Researcher: The target is a FeoA family protein from Paracoccaceae: MSPHFQPLALSPTGASVAVAALIGGREMQRRMTELGIVVGRELRVIRGGSAGPLVVAVGETRLALGQELSRKILVTIAP

The starting nanobody, numbered sequentially along its chain, is: QVQLVESGGGSVQAGGSLRLSCAASGSLSDVIVFGWFRQAPGKEREGVAALLVSTGKTYYANSVKGRFTVSLDNAKNTVYLQMNSLKPEDTALYYCAAITKNSPGTSYEELFNYWGQGTQVTVSA

This is the structural model for those sequences.
Amino acid sequence: MSPHFQPLALSPTGASVAVAALIGGREMQRRMTELGIVVGRELRVIRGGSAGPLVVAVGETRLALGQELSRKILVTIAP
Amino acid sequence: QVQLVESGGGSVQAGGSLRLSCAASGSLSDVIVFGWFRQAPGKEREGVAALLVSTGKTYYANSVKGRFTVSLDNAKNTVYLQMNSLKPEDTALYYCAAITKNSPGTSYEELFNYWGQGTQVTVSA
């Protein structure tokens, strides 16, 4: 059983999570930062990405994230 | 390119303590997470502890929480696993591992794309 973080791509619909770390190259991390996905940010999973793009709410904004990007965002379950 | 070399394994009686060291070298600016795994004979390898480099935040498997502590000495580029109150069921080959920016990100263990060769810990009753 793993410690308490995982790729955002594995988060189920309805989960509230917090960004623990961003992995990926400098360009990919820049793109995430421009979208407001930074360490400590709380995200709500609107639709899980098990079979397609993952949709998250970042405050009032909804973002559709492809599997490659969502696998590079490590999250914990928000309390 | 990251190289990880574990040391500090050995034999100890139940209730004892050991500190494992993991010397890291290479492209360390690419490392996002350091982790410890273990594999007991006949069992699947399991995650034990993890440390996020950017924040210093640590995470533990429930079976070791309160007994094990992971830490990083940035000056020495060395990751430690302090293991207290050891039990016979902690007997295993312990691995240091790292997640870098190039990780494929498919499962917890598969996130770790660099691995050491392991150090044996044996806890006798």
């Amino acid at each position: 059983m793993s410690p308490h973080f995982q790729p955002l791509a594995l988060s189920p619909t309805g989960a509230s999570v917090a960004v623990a770390a961003l992995i990926g190259g400098r360009e990919m991390q820049r793109r995430m930062t421009e979208l407001g996905i930074v360490v400590g940010r709380e995200l709500r999973v609107i639709r899980g990405g098990s079979a397609g793009p993952l949709v998250v709410a970042v405050g009032e904004t909804r973002l559709a994230l492809g599997q490659e990007l969502s696998r590079k965002i490590l999250v914990t379950i928000a309390p | 390119q990251v190289q990880l070399v574990e040391s500090g394994g050995g034999s100890v009686q139940a209730g004892g303590s050991l500190r494992l060291s993991c010397a890291a070298s290479g492209s360390l600016s690419d490392v996002i997470v350091f982790g410890w795994f273990r594999q007991a004979p006949g069992k699947e390898r399991e995650g034990v502890a993890a440390l996020l480099v950017s924040t210093g935040k640590t995470y533990y498997a429930n079976s070791v929480k309160g007994r094990f502590t992971v830490s990083l000495d940035n000056a020495k580029n060395t990751v430690y696993l302090q293991m207290n109150s050891l039990k016979p069921e902690d007997t295993a080959l312990y691995y240091c591992a790292a997640i870098t920016k190039n990780s494929p990100g498919t499962s917890y263990e598969e996130l770790f794309n660099y691995w050491g060769q392991g150090t044996q810990v044996t806890v006798s009753a």

Where does it sit?

Modeller: Its CDRs cover the target's N-terminal loop around Phe5, strand residues such as Ala20, Leu74 and Thr76, the loop at Ile23 and Gly24, and the helix around Arg71. All structures and effects here come from computational prediction, not measurement. Each mutant is compared with the baseline, the best design so far.

Researcher: In CDR2, Thr55 only grazes target Val39. What does T55V do?

Modeller: Predicted affinity is essentially unchanged, so the baseline stays. Valine makes no lasting contact, suggesting a peripheral position.

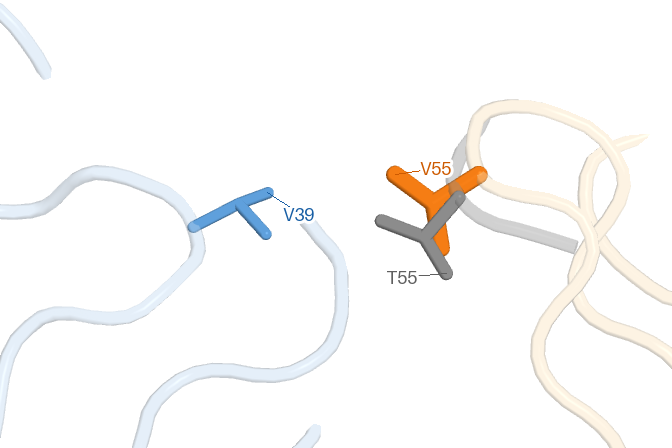
T55V beside target Val39, with the old side chain gray, the new one orange and the target blue. Only one of the repeated predictions is pictured each time, with dashes for its possible hydrogen bonds; the text counts only contacts that most of the models share.

Researcher: And N102S with S103K, in CDR3? Asn102 brushes target Lys72, and Ser103 has a backbone hydrogen bond with it.

Modeller: Predicted affinity is much lower, with no reliable pose. A lysine near target Lys72 may be repelled, though either substitution could be responsible.

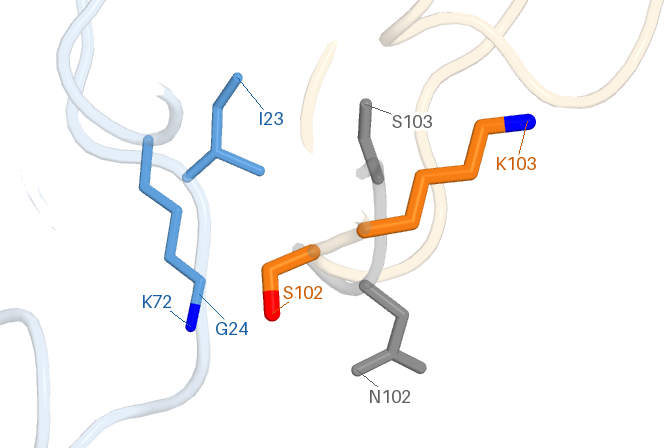
N102S and S103K with target Ile23, Gly24 and Lys72.

Researcher: What about V33T with T106L? Val33 in CDR1 packs against target Phe5, while Thr106 in CDR3 skims target Leu10 and Arg71.

Modeller: This pair also has far lower predicted affinity, and its placement is uncertain. A hydroxyl may suit the phenyl ring poorly, but the two effects cannot be separated.

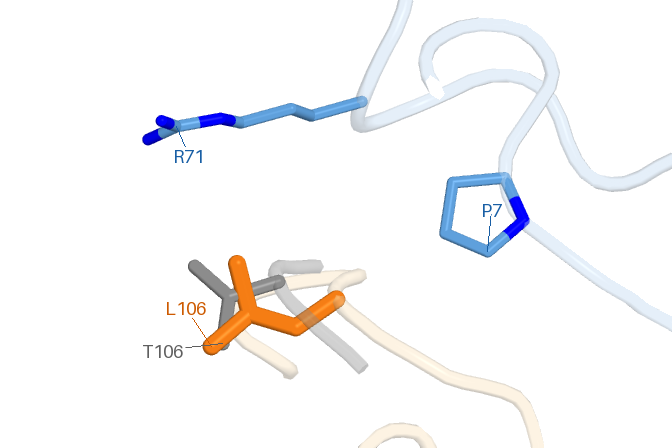
T106L with target Pro7 and Arg71.

Researcher: Ile32 in CDR1 rests on target Ile23. Does I32V matter?

Modeller: Predicted affinity stays about level, and Ile32 is retained. Valine still reaches target Ile23, so the extra carbon seems dispensable. Binder Tyr108 loses touch with target Pro3.

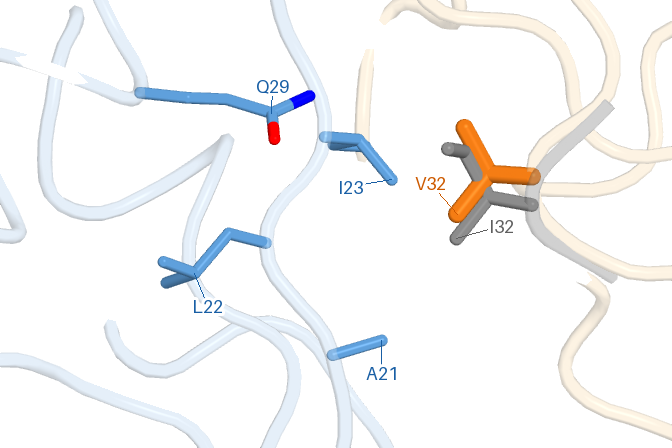
I32V with target Ala21, Leu22, Ile23 and Gln29.

Researcher: How do L52S and Y59K fare in CDR2? Leu52 touches target Phe5, Ala20 and Ala21, and Tyr59 touches target His4, Phe5 and Thr76.

Modeller: They give lower predicted affinity and no dependable pose. Both make the surface against target Phe5 more polar, which probably costs hydrophobic packing.

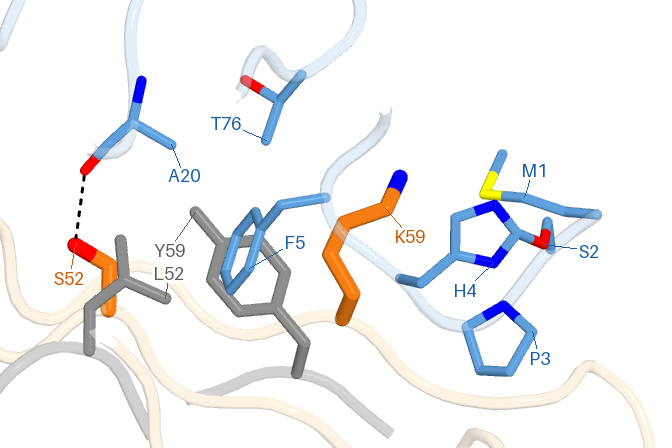
L52S and Y59K with target His4, Phe5, Ala20 and Thr76.

Researcher: Take T106W, at the threonine that skims target Leu10 and Arg71.

Modeller: Predicted affinity is higher, and this mutant becomes the baseline. Tryptophan lies against target Ala9, Gln67 and Arg71, although binder Ser103 loses its bond to target Lys72. The broad indole likely covers helical surface that threonine cannot reach.

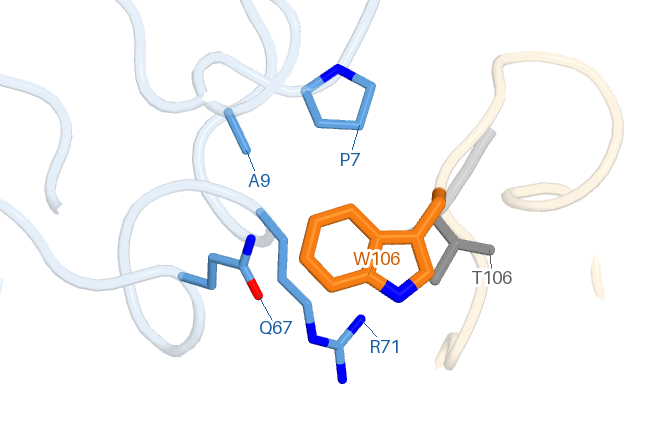
T106W with target Pro7, Ala9, Gln67 and Arg71.

Researcher: Suppose W106E replaces that tryptophan, together with Y108F. Tyr108 in CDR3 lies on target Ser2, Pro3 and Phe5.

Modeller: The result is lower predicted affinity. Glutamate keeps only target Arg71, and phenylalanine gives up target Ser2. Binder Ile99 gains target Ile23 and the Ser103 bond returns, yet these apparently do not make up for the lost packing.

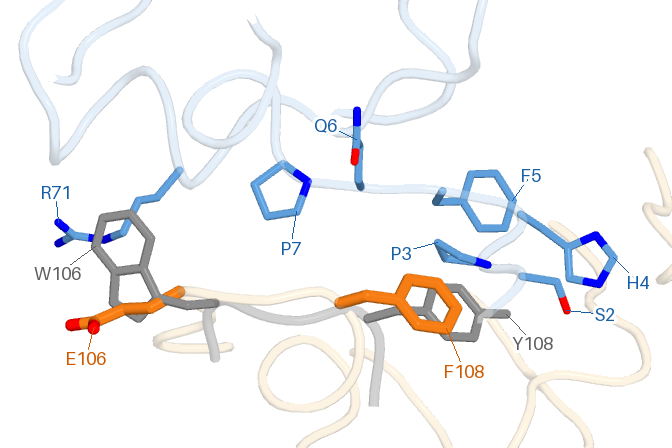
W106E and Y108F with target Ser2, Pro3, Phe5 and Arg71.

Researcher: What of K101Y with Y108N, at that same tyrosine? Lys101 in CDR3 packs on target Gly24, and their backbones share a hydrogen bond.

Modeller: Again, predicted affinity is lower. Tyr101 keeps the backbone bond but not the packing. Asn108 trades ring contacts for a hydrogen bond to the target's Phe5 backbone, and binder Leu111 gains target Gln6. Reduced packing at either position could explain the result.

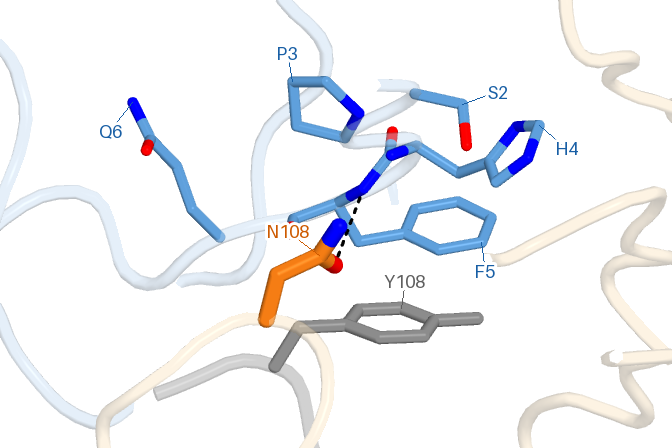
Y108N with target Ser2, Pro3, His4 and Phe5.

Researcher: And Y59R with S103A? Tyr59 lies on target His4, Phe5 and Thr76, and Ser103 now just brushes target Ile23 and Arg71.

Modeller: Predicted affinity ends up much lower. Arginine keeps tyrosine's partners and Ala103 has a backbone bond with target Lys72, so the local contacts do not explain it. Elsewhere, binder Val33 loses target Phe5 and binder Leu111 shifts from target Leu74 to Ile23, hinting at a disturbed fit.

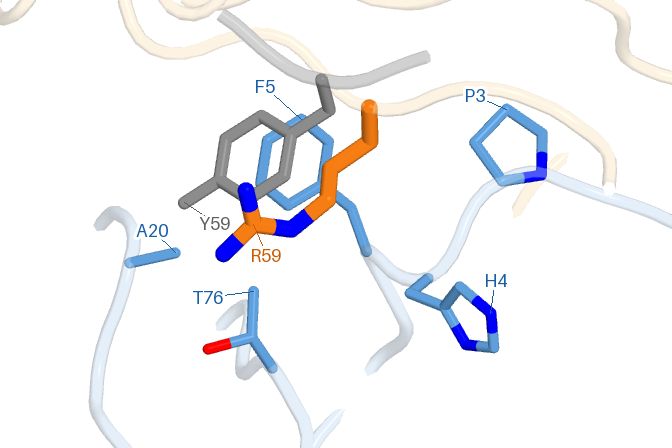
Y59R with target His4, Phe5 and Thr76.

Researcher: How about Y59L with K101I, replacing that tyrosine and the lysine on target Gly24?

Modeller: Predicted affinity is much higher, and both enter the baseline. Leu59 packs on target Phe5, and Ile101 preserves the Gly24 packing and bond. Binder Ser103 and Gly105 gain backbone hydrogen bonds with target Arg71, and binder Ala61 meets target Ser2. Binder Ala50 and Leu52 leave target Phe5, and Tyr108 leaves target Ser2. Compact hydrophobic side chains may let the loops settle better, but neither substitution can take sole credit.

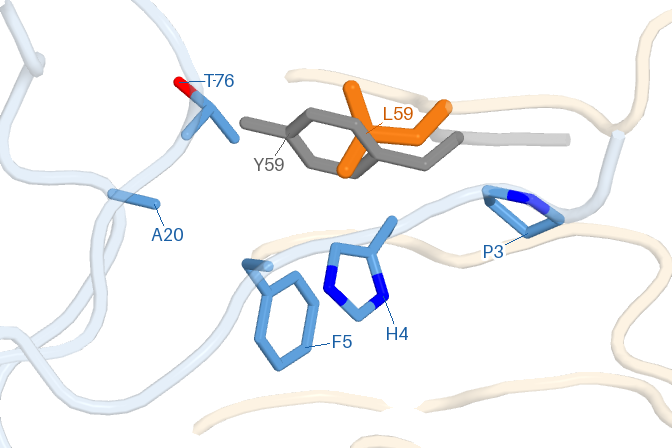
Y59L with target His4, Phe5, Ala20 and Thr76.

Researcher: Consider K57R with I99L. Lys57 in CDR2 has no stable partner, and Ile99 in CDR3 touches target Phe5.

Modeller: With these, predicted affinity is higher, so both are carried forward. Arg57 hydrogen-bonds to target Thr76 and Leu99 stays on target Phe5, while binder Trp106 gives up a contact with target Pro7. Arginine's reach may help, as may leucine's different branching.

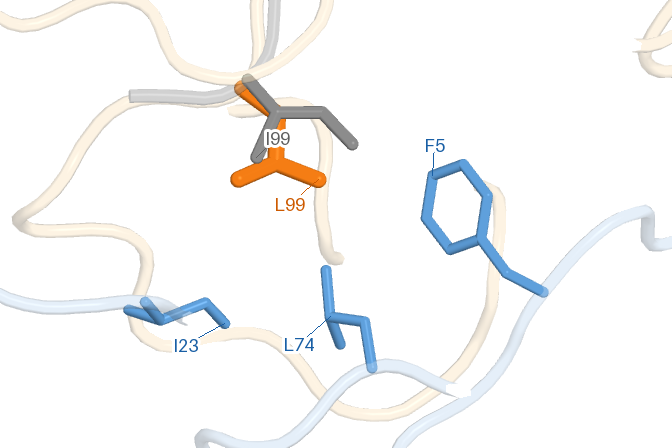
I99L with target Phe5, Ile23 and Leu74.

Researcher: What happens with Y108D and L111P in CDR3? Tyr108 covers target Pro3, His4 and Phe5, and Leu111 meets target Phe5, Pro7 and Leu74.

Modeller: Predicted affinity is far lower, and no convincing pose emerges. Aspartate brings charge to a largely nonpolar patch, and proline may distort the loop.

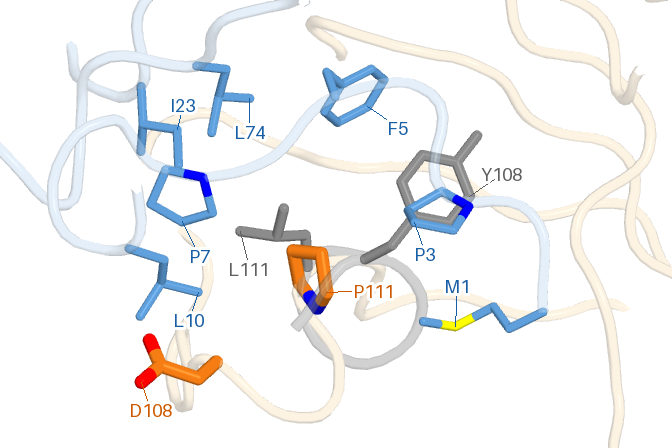
Y108D and L111P, overlaid on the baseline pose, with target Pro3, Phe5, Pro7 and Leu74.

Researcher: And S103K with Y108W, at the same tyrosine? Ser103 now has its backbone bond with target Arg71.

Modeller: This mutant has much lower predicted affinity and cannot be placed reliably. Lysine at 103 may again meet positive charge on the target, or tryptophan may crowd the target's N-terminal loop.

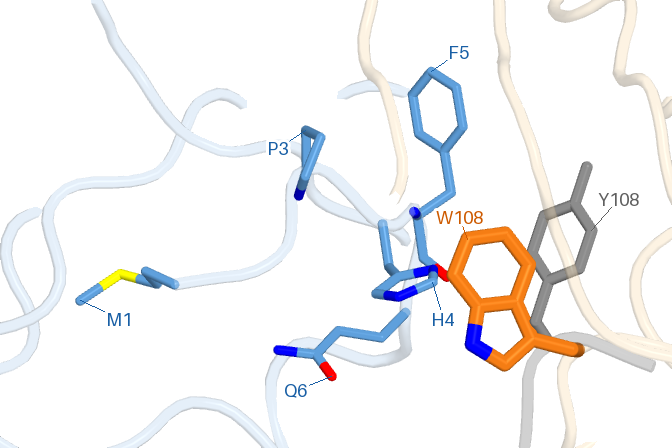
Y108W with target Pro3, His4 and Phe5.

Researcher: What about L52V with G105D? Leu52 rests on target Ala20, and Gly105 has a backbone bond with target Arg71.

Modeller: Far lower predicted affinity comes with an unresolved pose. The CDR3 turn may need glycine's flexibility, or valine may be too short to reach target Ala20.

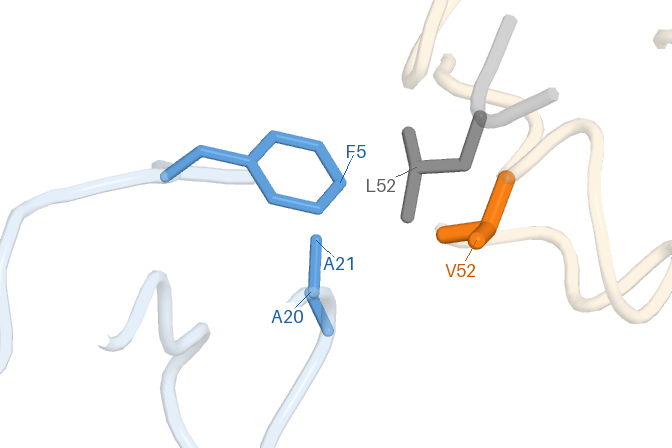
L52V with target Phe5, Ala20 and Ala21.

Researcher: Leu59 currently contacts target His4 and Phe5. What does L59S do?

Modeller: Predicted affinity is much lower, although serine still touches target Phe5 and hydrogen-bonds to the His4 backbone. Binder Val33 and Leu99 lose target Phe5 while Ala50 regains it, Leu99 moves to target Ile23, and the Arg71 bond passes from binder Ser103 to Pro104. Leucine's nonpolar bulk probably holds this cluster together.

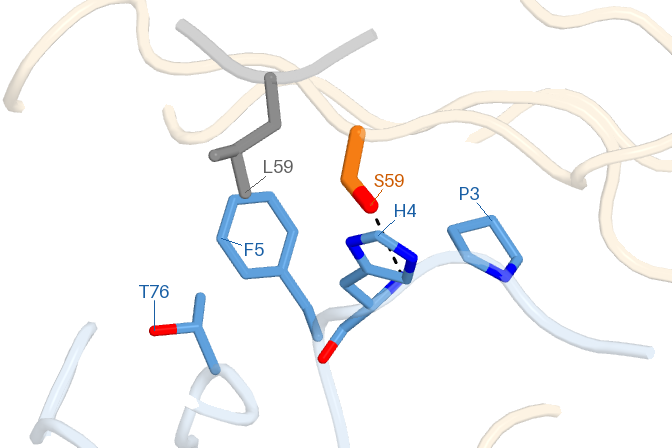
L59S with target Pro3, His4, Phe5 and Thr76.

Researcher: And L59W with L99A, where both leucines lie against target Phe5?

Modeller: Here too predicted affinity is far lower, with no trustworthy pose. Tryptophan may overfill the space, and alanine may leave a gap.

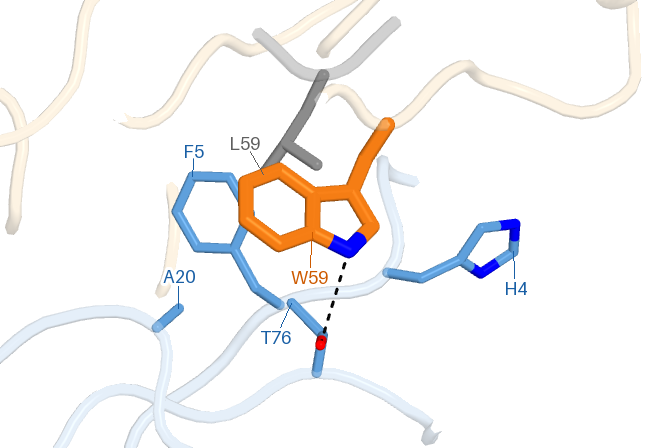
L59W with target His4, Phe5, Ala20 and Thr76.

Researcher: How does R57Y with Y108F fare? Arg57 bonds to target Thr76, and Tyr108 covers target Pro3, His4 and Phe5.

Modeller: Predicted affinity is much lower. Tyr57 finds no steady partner, whereas Phe108 keeps tyrosine's contacts. Binder Ile101 loses its packing on target Gly24, and Leu111 loses target Pro7. The missing Thr76 bond is a plausible cause, but the hydroxyl at 108 may matter too.

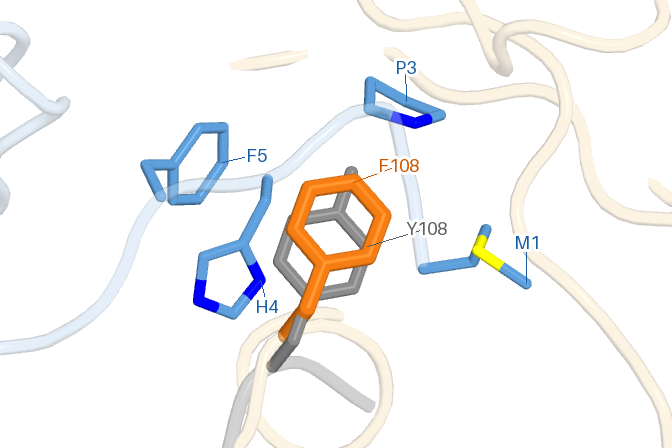
Y108F with target Pro3, His4 and Phe5.

Researcher: Which design is best overall?

Modeller: The one carrying K57R, Y59L, I99L, K101I and T106W. Its predicted affinity is much higher than the starting nanobody's, and its interface is modelled with confidence: QVQLVESGGGSVQAGGSLRLSCAASGSLSDVIVFGWFRQAPGKEREGVAALLVSTGRTLYANSVKGRFTVSLDNAKNTVYLQMNSLKPEDTALYYCAALTINSPGWSYEELFNYWGQGTQVTVSA

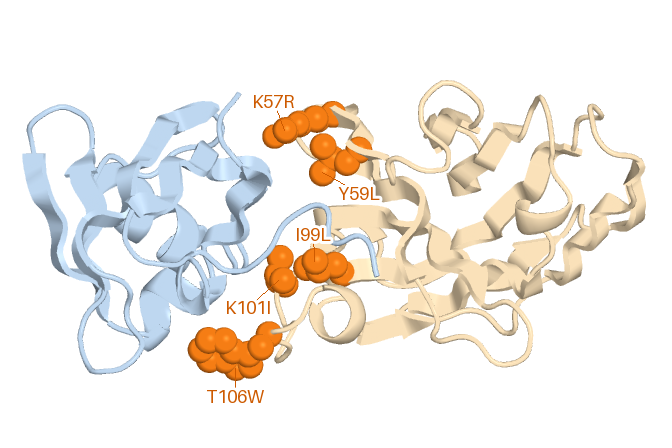
The final complex, with the target pale blue, the binder pale orange and side chains that differ from the start as orange spheres.

Researcher: So what does this target want from a binder?

Modeller: The predictions favor a hydrophobic enclosure for target Phe5, built from binder Val33, Leu59, Leu99, Tyr108, Leu111 and Phe112, with Leu52 nearby on target Ala20. They favor tryptophan at binder position 106 against the target's helices, isoleucine at 101 on target Gly24, and arginine at 57 reaching target Thr76. Small binder residues at 103 and 105 accompany backbone bonds with target Arg71. Binder positions 32 and 55 tolerate valine.

They disfavor polar, charged or badly sized replacements around target Phe5, lysine at binder position 103, and replacing binder Tyr108. Most of those warnings rest on paired substitutions. The clearest single-position preferences are tryptophan over threonine at 106 and leucine over serine at 59.